Scientist: A tryptophan is the most distinctive residue of this site, on a 4'-phosphopantetheinyl transferase superfamily protein from unclassified Gillisia. I want to know what the surface around it asks of a 64-residue minibinder.
Target: MIGNDIIDFTLFLKETNWKRPNFLNKIYTVKEQEQILTAPDPPVLIAIFWAMKEAAYKAHHRRFNLPRKYNPINYSCTLDTLGTTDTVLGSIEIFNNHYTAKILRRSKFIHCTAKAFDINILQKIYKDDVNLRSELVTHYSDIHYLNKDEIYIEKDKNFIPRAFQLEKDLKISFSLSHHGRYAAVVLALTNS
Starting binder: MSDDEVLADLYEELEAIRRRRDDDDDDDVFLRMMRKFMLKGLLSDENQDKAKEAIDDFFNSFFR

Predicted structure:
């Protein structure tokens, strides 16, 4: 139901050969390419749309329990008019499925959260050596007044991380991401 | 570096992932591999498509 992607922008620029022939055609829709090629700083939009597509991939494949397969050309990103340059809102269409996105744009990183439903999301971004599973457990335990020593993360049969209290599947939606010097956790805040 | 050498490096990295099992989120690992081989542009267009399919297949078959 939710997904995220964090991009270390310095590392992204070093790793991405976006001027190569057919790069844009294989990954970005015609509308996205038009925006990228007319932007003042094309690599920023390349990273934003990539983070949106990856965040939406995680939300979508976990929502429907789909096998792993990534075809970013089939993901259509739209950016909304925004009030600040630090926060970008948008959406992703995957065939007939709609996901809303929130992008944090900073000089050194880009982080996107994607969600299928109108839910509140806790979002935490870290620099350098962080145990993301421990951070998730701490935040969840603090929010719900639980003993964090009873909470742990295990991967299911599809290698998707799931949270347990003792032996009970908490069935919470969360997503973990890291790239270069940055790491991020997102956690769906369930209604009470 | 030739396409054959890049593809060999891909398979070696996939085997290293299989042995390590220390990543927090395997979807994140999957997408990081996709980023590496789709965005970096080290391969011909045909072999880039082949690499993408190999990554898809690896993460569907090995981790099941």
């Amino acid at each position: 139901m939710i997904g995220n992607d964090i991009i270390d922008f310095t590392l992204f620029l070093k790793e991405t050969n976006w001027k190569r022939p057919n790069f844009l055609n294989k990954i970005y829709t015609v509308k996205e390419q038009e925006q990228i090629l007319t932007a003042p700083d094309p690599p920023v939009l390349i990273a934003i749309f990539w983070a949106m597509k990856e965040a939406a991939y995680k939300a979508h494949h976990r929502r429907f329990n789909l096998p792993r397969k990534y075809n970013p050309i089939n993901y259509s990103c739209t950016l909304d008019t925004l009030g600040t340059t630090d926060t970008v809102l948008g959406s992703i269409e995957i065939f007939n499925n709609h996901y809303t996105a929130k992008i944090l744009r900073r000089s050194k990183f880009i982080h996107c959260t994607a969600k299928a439903f109108d839910i509140n999301i806790l979002q935490k971004i870290y620099k350098d050596d962080v145990n993301l599973r421990s951070e998730l457990v701490t935040h969840y335990s603090d929010i719900h007044y639980l003993n964090k020593d009873e909470i742990y993360i295990e991967k299911d049969k599809n290698f998707i991380p799931r949270a347990f209290q003792l032996e009970k599947d908490l069935k919470i939606s969360f997503s973990l991401s890291h790239h270069g010097r940055y790491a991020a956790v997102v956690l769906a805040l369930t209604n009470s | 570096m030739s396409d054959d050498e890049v593809l060999a490096d891909l398979y070696e990295e996939l085997e290293a992932i299989r042995r390590r099992r220390d990543d927090d989120d395997d979807d994140d690992v999957f997408l990081r591999m996709m980023r590496k081989f789709m965005l970096k542009g080290l391969l011909s267009d045909e072999n880039q498509d082949k690499a993408k399919e190999a990554i898809d297949d690896f993460f569907n078959s090995f981790f099941r």
What meets the tryptophan at the outset?

Colleague: The binder's Arg35, Met38 and Leu39 pack on the target's Trp50. Around it, the target offers greasy residues such as Phe12, Phe23 and Ile27, acids at Asp5, Glu15 and Glu54, and a basic stretch including Lys58, Arg62 and Arg68. Every structure and outcome we discuss is computed by a structure prediction model; no experiment has checked any of it.

Scientist: Take aspartate 26 to proline with methionine 33 to phenylalanine. Binder Asp26 packs on the target's Lys155 and Phe159 and forms a salt bridge with Lys155; Met33 has no steady contact. Does this mutant enhance binding?

Colleague: Yes, predicted binding is better, and the mutant becomes the current lead. Pro26 gives up the salt bridge but packs on the target's Arg68, Phe159 and Pro161, while Phe33 still touches nothing steadily. Proline's nonpolar ring probably suits Phe159 and Pro161, though the two mutations aren't separated.

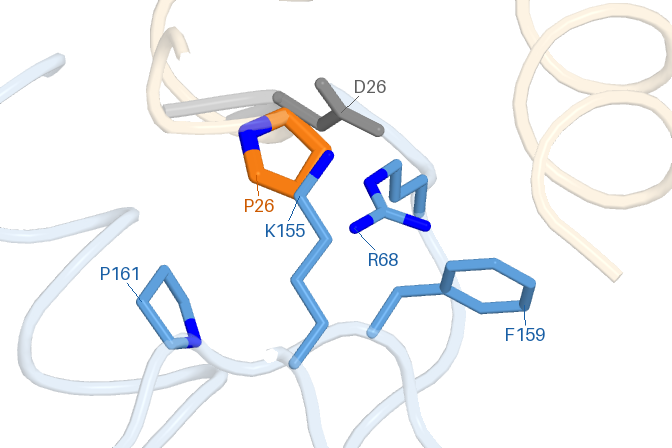
Aspartate 26 to proline, with the old side chain gray, the new one orange and the target's Arg68, Lys155, Phe159 and Pro161 blue. In every panel, a dashed line is a polar contact in that particular model; only those that persist from model to model count as bonds in the text.

Scientist: Now arginine 35 to asparagine with aspartate 56 to lysine. Arg35 bridges the target's Asp5 and Glu54, packs on Trp50 and His179, and hydrogen-bonds to His179. Asp56 packs on Lys69. How does the pair alter recognition?

Colleague: Recognition is predicted to worsen greatly, so the lead stands. Asn35 keeps Trp50 and a hydrogen bond to Glu54; Lys56 has no steady contact. Asparagine carries no charge to pair with the acids, a likely part of the loss, and lysine puts a positive charge near the target's Lys69.

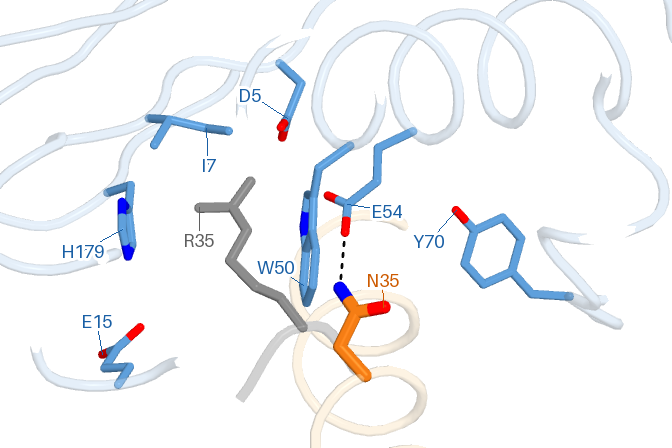
Arginine 35 to asparagine, beside the target's Asp5, Trp50, Glu54 and His179.

Scientist: Leucine 42 to methionine and phenylalanine 63 to tyrosine: up, down or flat? Leu42 touches nothing steadily, and Phe63 packs on the target's Phe159.

Colleague: Flat, by prediction, so the current lead is kept. Tyr63 still packs on Phe159 and adds Arg68; Met42 remains without contact. Tyrosine is also aromatic, which may be why little changes.

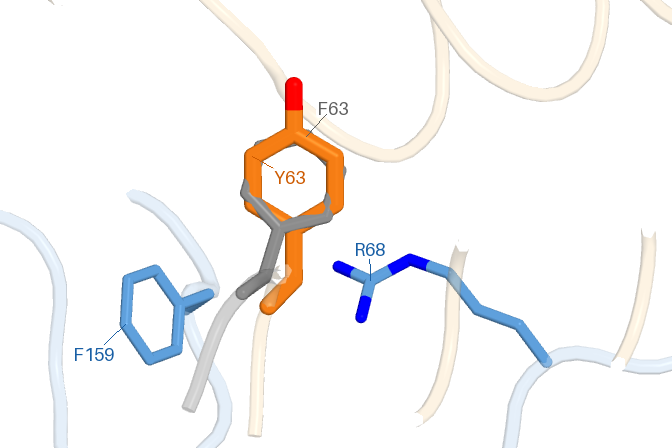
Phenylalanine 63 to tyrosine, beside the target's Arg68 and Phe159.

Scientist: Does aspartate 25 to glutamate, with leucine 43 to valine, enhance binding? Asp25 bridges the target's Arg62 and packs on Pro161; Leu43 has no steady contact.

Colleague: No, it is predicted to reduce binding, and the lead stays. Glu25 holds Pro161 but loses the salt bridge, and Val43 makes no contact. The charge is unchanged, so the longer side chain may be what fits poorly here.

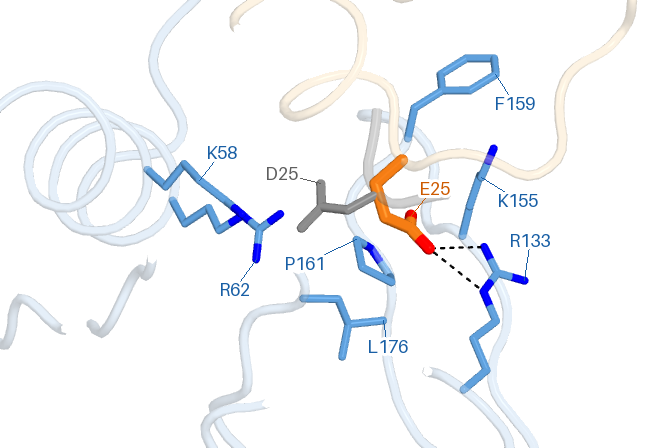
Aspartate 25 to glutamate, beside the target's Lys58, Arg62, Phe159 and Pro161.

Scientist: How do arginine 35 to alanine and leucine 39 to isoleucine alter recognition? Arg35 has the contacts you know. Leu39 packs on the target's Phe12, Thr16, Phe23 and Trp50, with a backbone-to-backbone hydrogen bond to Asn17.

Colleague: It is expected to worsen by a wide margin, so the mutant is dropped. Ala35 touches only Trp50. Ile39 keeps Phe23 and Trp50, and its backbone bonds to Arg20 instead of Asn17. Alanine can't answer the target's acids, but the isoleucine may share the blame.

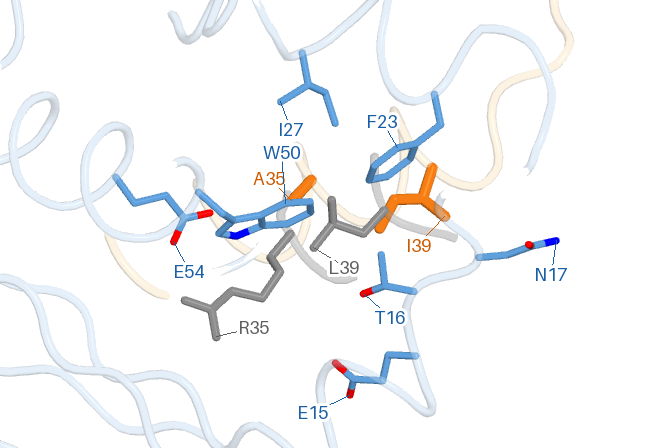
Arginine 35 to alanine and leucine 39 to isoleucine, beside the target's Asn17, Phe23, Trp50 and Glu54.

Scientist: Methionine 34 to histidine with arginine 35 to lysine: up, down or flat? Met34 packs on the target's Tyr70, and Arg35 is the residue pairing with Asp5 and Glu54.

Colleague: Flat, in the prediction; the lead is unchanged. His34 still packs on Tyr70. Lys35 keeps both salt bridges and its packing, losing only the hydrogen bond to His179. Retaining the positive charge probably matters here.

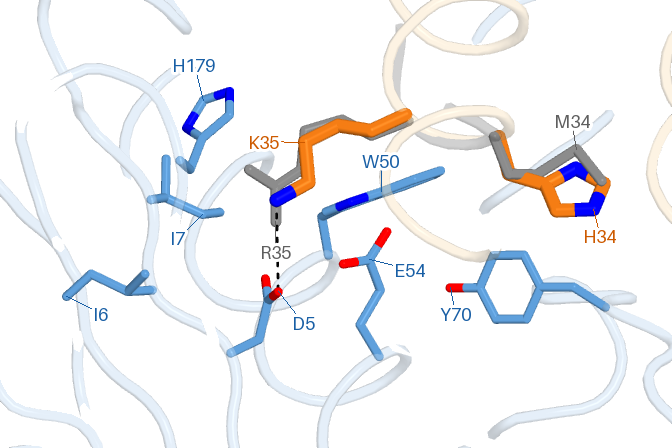
Methionine 34 to histidine and arginine 35 to lysine, beside the target's Asp5, Trp50, Glu54, Tyr70 and His179.

Scientist: Does a triple mutant enhance binding: aspartate 27 to serine, arginine 35 to lysine, phenylalanine 59 to methionine? Asp27 bridges the target's Arg62 and Arg68, Arg35 pairs with Asp5 and Glu54, and Phe59 only grazes Arg68.

Colleague: No, predicted binding falls heavily, and the lead stands. Ser27 just brushes Lys58, Lys35 again keeps its salt bridges, and Met59 packs on Arg68. Losing the negative charge at 27 is a plausible cause, but nothing isolates it.

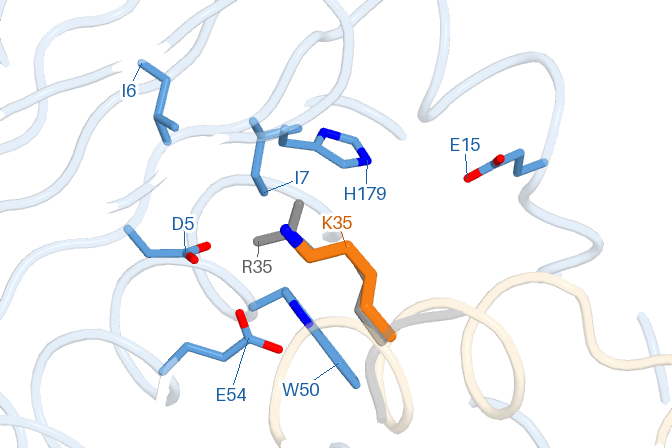
Arginine 35 to lysine, beside the target's Asp5, Glu15, Trp50, Glu54 and His179.

Scientist: How do proline 26 to serine, leucine 42 to alanine and lysine 52 to glycine alter recognition? Pro26 packs on the target's Arg68, Phe159 and Pro161; Lys52 hydrogen-bonds to Asn71 and the backbone of Tyr70; Leu42 is idle.

Colleague: Recognition is predicted to be much worse, so this goes no further. Ser26 keeps only Phe159, Gly52 loses both hydrogen bonds, and Ala42 stays idle. Glycine has no side chain to replace lysine's bonds, though serine's smaller, polar side chain may also cost something.

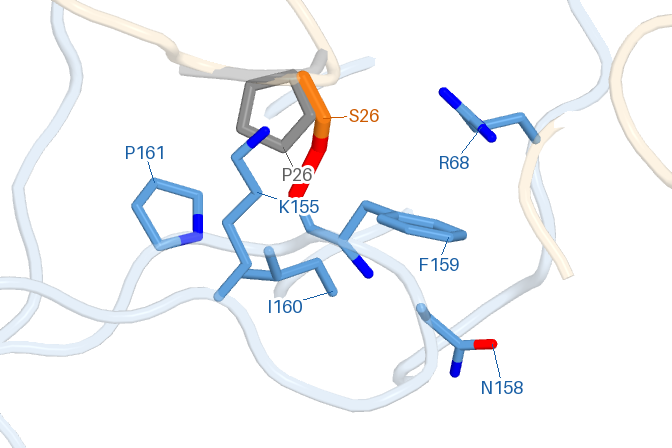
Proline 26 to serine, beside the target's Arg68, Phe159 and Pro161.

Scientist: Phenylalanine 30 to arginine and methionine 34 to lysine: up, down or flat? Phe30 packs on the target's Tyr57, Arg68, Lys69 and Tyr70; Met34 packs on Tyr70.

Colleague: Down, and far down, as modelled; the lead remains. Arg30 keeps packing on Arg68 and hydrogen-bonds to Tyr57. Lys34 packs on Trp50 and Tyr70 and bridges Glu54. That new salt bridge doesn't rescue the mutant, perhaps because Arg30 brings positive charge towards Arg68 and Lys69.

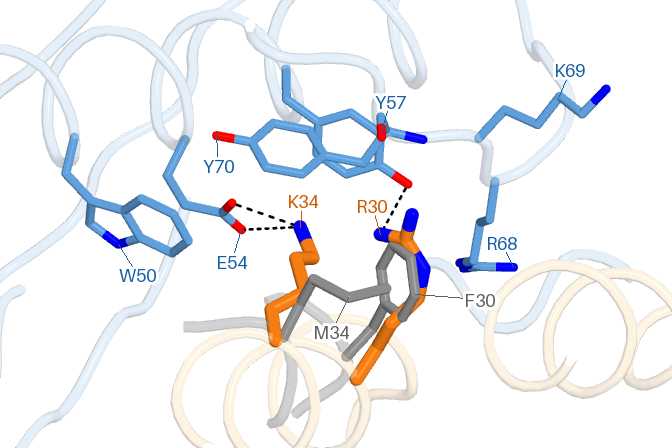
Phenylalanine 30 to arginine and methionine 34 to lysine, beside the target's Trp50, Glu54, Tyr57, Arg68, Lys69 and Tyr70.

Scientist: Does methionine 34 to glycine with phenylalanine 63 to valine enhance binding? Met34 packs on the target's Tyr70, and Phe63 on Phe159.

Colleague: No, a reduction is predicted, and the lead stays put. Gly34 scarcely reaches Trp50, and Val63 only skims Lys157 and Asn158, while the binder's Phe62 packs on Phe159 instead. Both replacements are smaller, which likely costs packing.

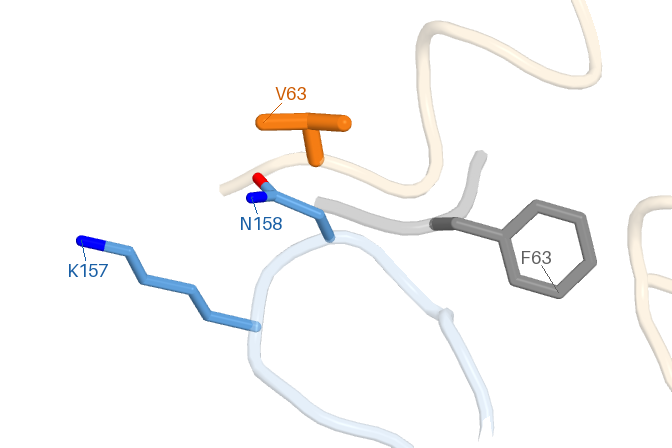
Phenylalanine 63 to valine, with the old binder laid onto the new pose beside the target's Lys157 and Asn158.

Scientist: How do aspartate 27 to asparagine and arginine 35 to tyrosine alter recognition? Asp27 bridges the target's Arg62 and Arg68; Arg35 bridges Asp5 and Glu54.

Colleague: Recognition worsens, according to the prediction, and the lead is kept. Asn27 packs on and hydrogen-bonds to Tyr57. Tyr35 packs on Phe12, Glu15, Trp50 and His179, with hydrogen bonds to Glu15 and His179. Those contacts may not repay the salt bridges lost at both positions.

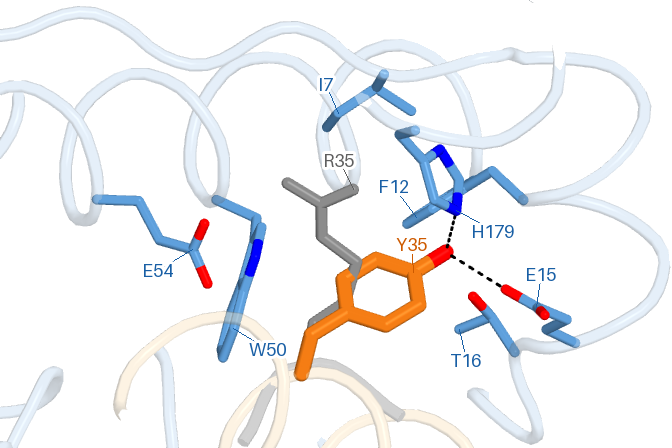
Arginine 35 to tyrosine, beside the target's Phe12, Glu15, Trp50, Glu54 and His179.

Scientist: Proline 26 to alanine, methionine 34 to lysine: up, down or flat? Pro26 packs on the target's Arg68, Phe159 and Pro161, Met34 on Tyr70.

Colleague: Down, by prediction, so the lead holds. Ala26 keeps Phe159, adding a backbone-to-backbone hydrogen bond, but loses Arg68 and Pro161. Lys34 packs on Tyr70 and bonds to its backbone, while Lys52 loses its own hydrogen bonds. Alanine's smaller surface may contribute.

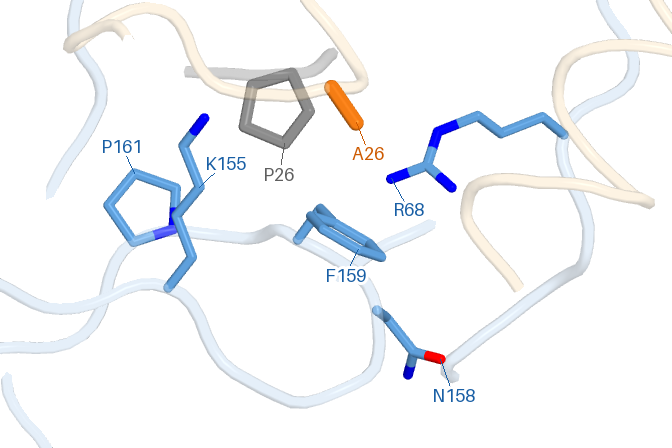
Proline 26 to alanine, beside the target's Arg68, Phe159 and Pro161.

Scientist: Does leucine 31 to tyrosine, phenylalanine 59 to valine and phenylalanine 63 to glutamate enhance binding? Leu31 packs on the target's Glu54, Tyr57, Lys58 and Tyr70; Phe59 grazes Arg68; Phe63 packs on Phe159.

Colleague: No, the predicted loss is large, and the lead stands. Tyr31 keeps all four neighbours and Val59 packs on Arg68, but Glu63 hardly meets Phe159. A charged side chain probably suits that aromatic neighbour poorly.

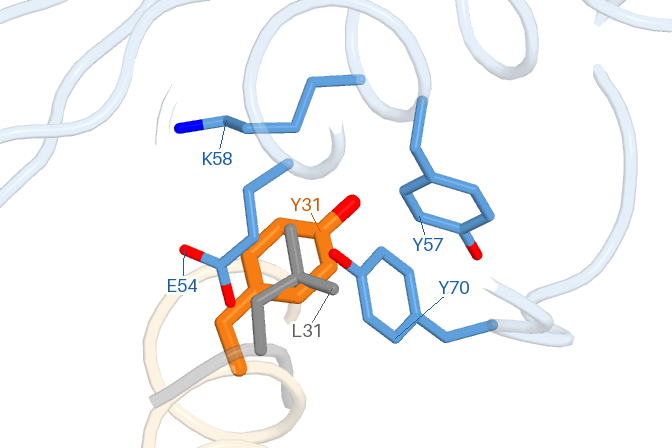
Leucine 31 to tyrosine, beside the target's Glu54, Tyr57, Lys58 and Tyr70.

Scientist: How do aspartate 23 to serine and arginine 35 to lysine alter recognition? Asp23's backbone hydrogen-bonds to the target's Arg133, and Arg35 pairs with Asp5 and Glu54.

Colleague: It is predicted to worsen, leaving the lead in place. Ser23 only skims Arg133, and the neighbouring Asp24 takes over the backbone bond. Lys35 keeps both salt bridges. Removing a negative charge near Arg133 may hurt.

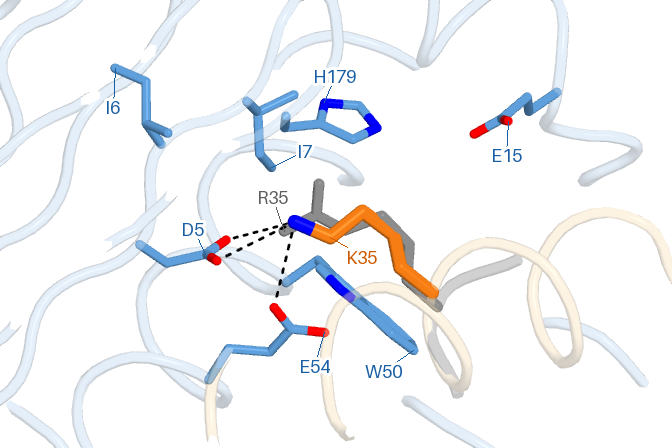
Arginine 35 to lysine, beside the target's Asp5, Trp50, Glu54 and His179.

Scientist: Aspartate 24 to methionine with leucine 39 to phenylalanine: up, down or flat? Asp24 grazes the target's Arg133, Lys155 and His178; Leu39 packs on Phe12, Thr16, Phe23 and Trp50.

Colleague: Down, with a large predicted loss, so the lead remains. Met24 still grazes Arg133 and Lys155. Phe39 keeps every Leu39 contact and adds Ile27. These contacts don't explain so big a drop, though the lost negative charge at 24 is one candidate.

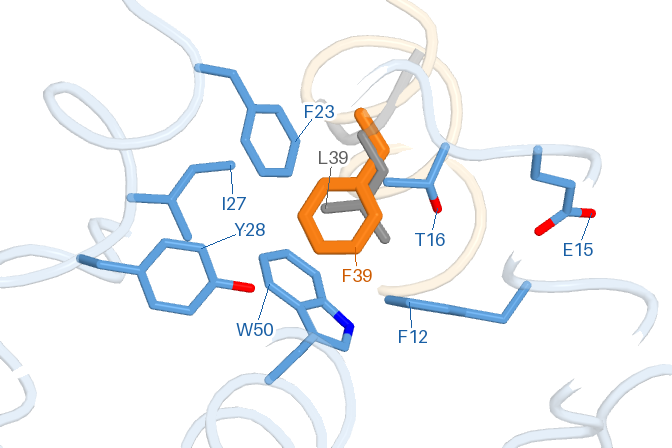
Leucine 39 to phenylalanine, beside the target's Phe12, Thr16, Phe23, Ile27 and Trp50.

Scientist: Does leucine 31 to tyrosine, serine 44 to glutamine and aspartate 45 to asparagine enhance binding? Leu31 packs on the target's Glu54, Tyr57, Lys58 and Tyr70. Asp45 packs on Lys26 and hydrogen-bonds to Asn22; Ser44 is idle.

Colleague: No, binding is predicted to drop sharply, and the lead is retained. Tyr31 loses Tyr70, Gln44 packs on Arg20, and Asn45 has no steady contact. Losing the negative charge near Lys26 may be part of it.

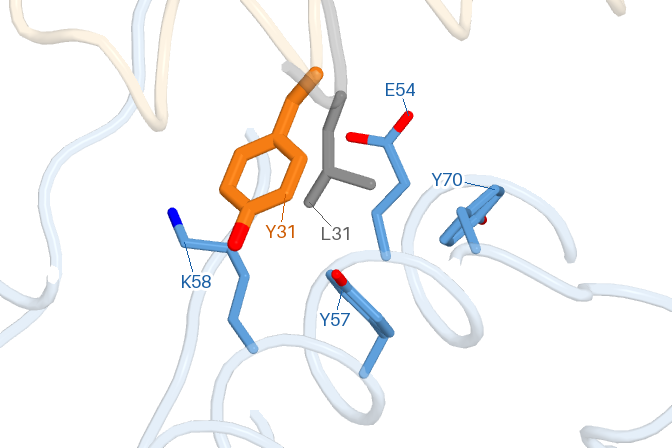
Leucine 31 to tyrosine, beside the target's Glu54, Tyr57, Lys58 and Tyr70.

Scientist: How do leucine 42 to glutamate and aspartate 49 to tyrosine alter recognition? Asp49 bridges the target's Lys26; Leu42 is idle.

Colleague: Recognition worsens in the prediction, so the lead doesn't change. Neither Glu42 nor Tyr49 finds a steady contact. The binder's Asp45 and Gln48 turn to Lys26 instead. Tyrosine can't replace the charge pairing at 49, which probably matters.

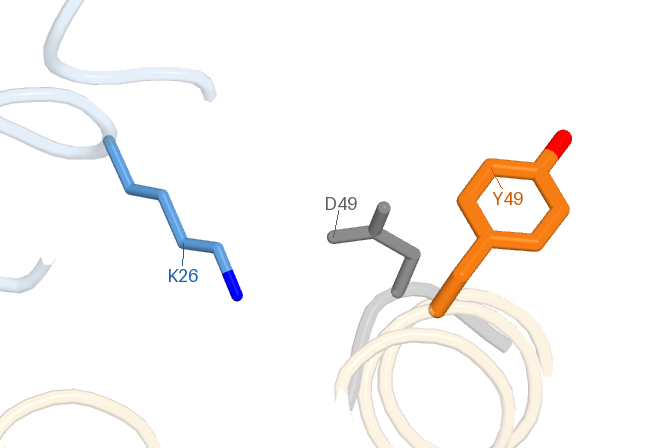
Aspartate 49 to tyrosine, beside the target's Lys26.

Scientist: Leucine 31 to glycine, leucine 39 to phenylalanine, lysine 40 to glutamate: up, down or flat? Leu31 packs on the target's Glu54, Tyr57, Lys58 and Tyr70, Leu39 on Phe12, Thr16, Phe23 and Trp50, and Lys40 on Glu15.

Colleague: Up, by prediction, and this mutant becomes the current lead. Gly31 barely reaches Trp50 and Glu54. Phe39 keeps its old contacts and adds Ile27, Ile46 and a backbone hydrogen bond to Arg20. Glu40 still packs on Glu15, while Arg35 loses its bridges to Asp5 and Glu54. Phenylalanine's larger greasy surface may help, but no mutant isolates it.

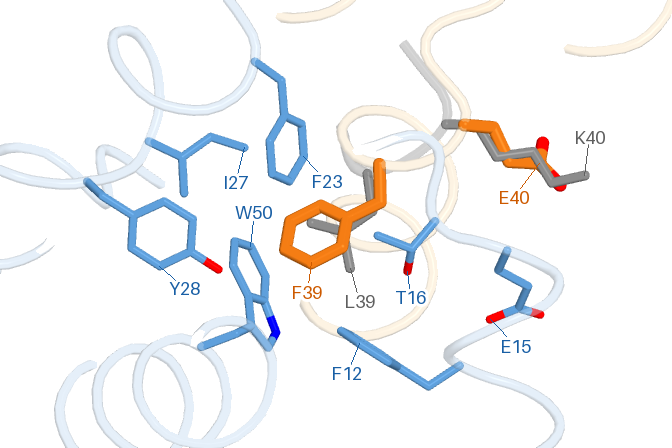
Leucine 39 to phenylalanine and lysine 40 to glutamate, beside the target's Phe12, Glu15, Thr16, Phe23, Ile27 and Trp50.

Scientist: Which design is best overall, then?

Colleague: That one, which is predicted to be far better than the start. It carries Pro26, Gly31, Phe33, Phe39 and Glu40.
Best design: MSDDEVLADLYEELEAIRRRRDDDDPDDVFGRFMRKFMFEGLLSDENQDKAKEAIDDFFNSFFR

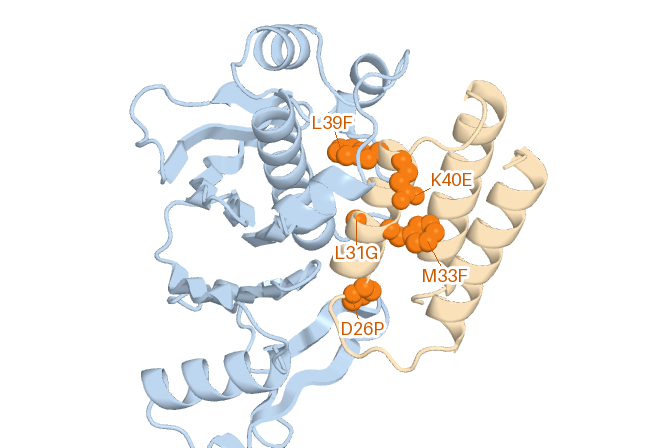
The whole final complex, with the target pale blue, the binder pale orange and the side chains that differ from the start shown as orange spheres.

Scientist: So what does this target want from a binder?

Colleague: The predictions favor a greasy core around the target's Trp50: Met38, and a large nonpolar residue at 39. Phenylalanine there appears in both a strong loser and the best design, so its own effect is unsettled. Proline is favored at 26 against Phe159 and Pro161, and aromatics at 30 and 63, where tyrosine also serves at 63.

Around that core, they favor acids facing the target's basic residues: Asp25 and Asp27 towards Arg62, Asp45 and Asp49 near Lys26. At 25, even glutamate looks worse than aspartate. Position 35 seems to want a positive charge: lysine is tolerated in one mutant, while asparagine, alanine and tyrosine all appear in losers. In the best design, Arg35 pairs with Glu15 instead of Asp5 and Glu54, so the partner can change. Lys52 is worth keeping for its hydrogen bonds near Tyr70 and Asn71.

What to avoid, then, is stripping charge from those acids, shrinking 26 or 63, or placing charge at 30 or 63. Most of these mutations came in company, so treat each as a lean, not a rule.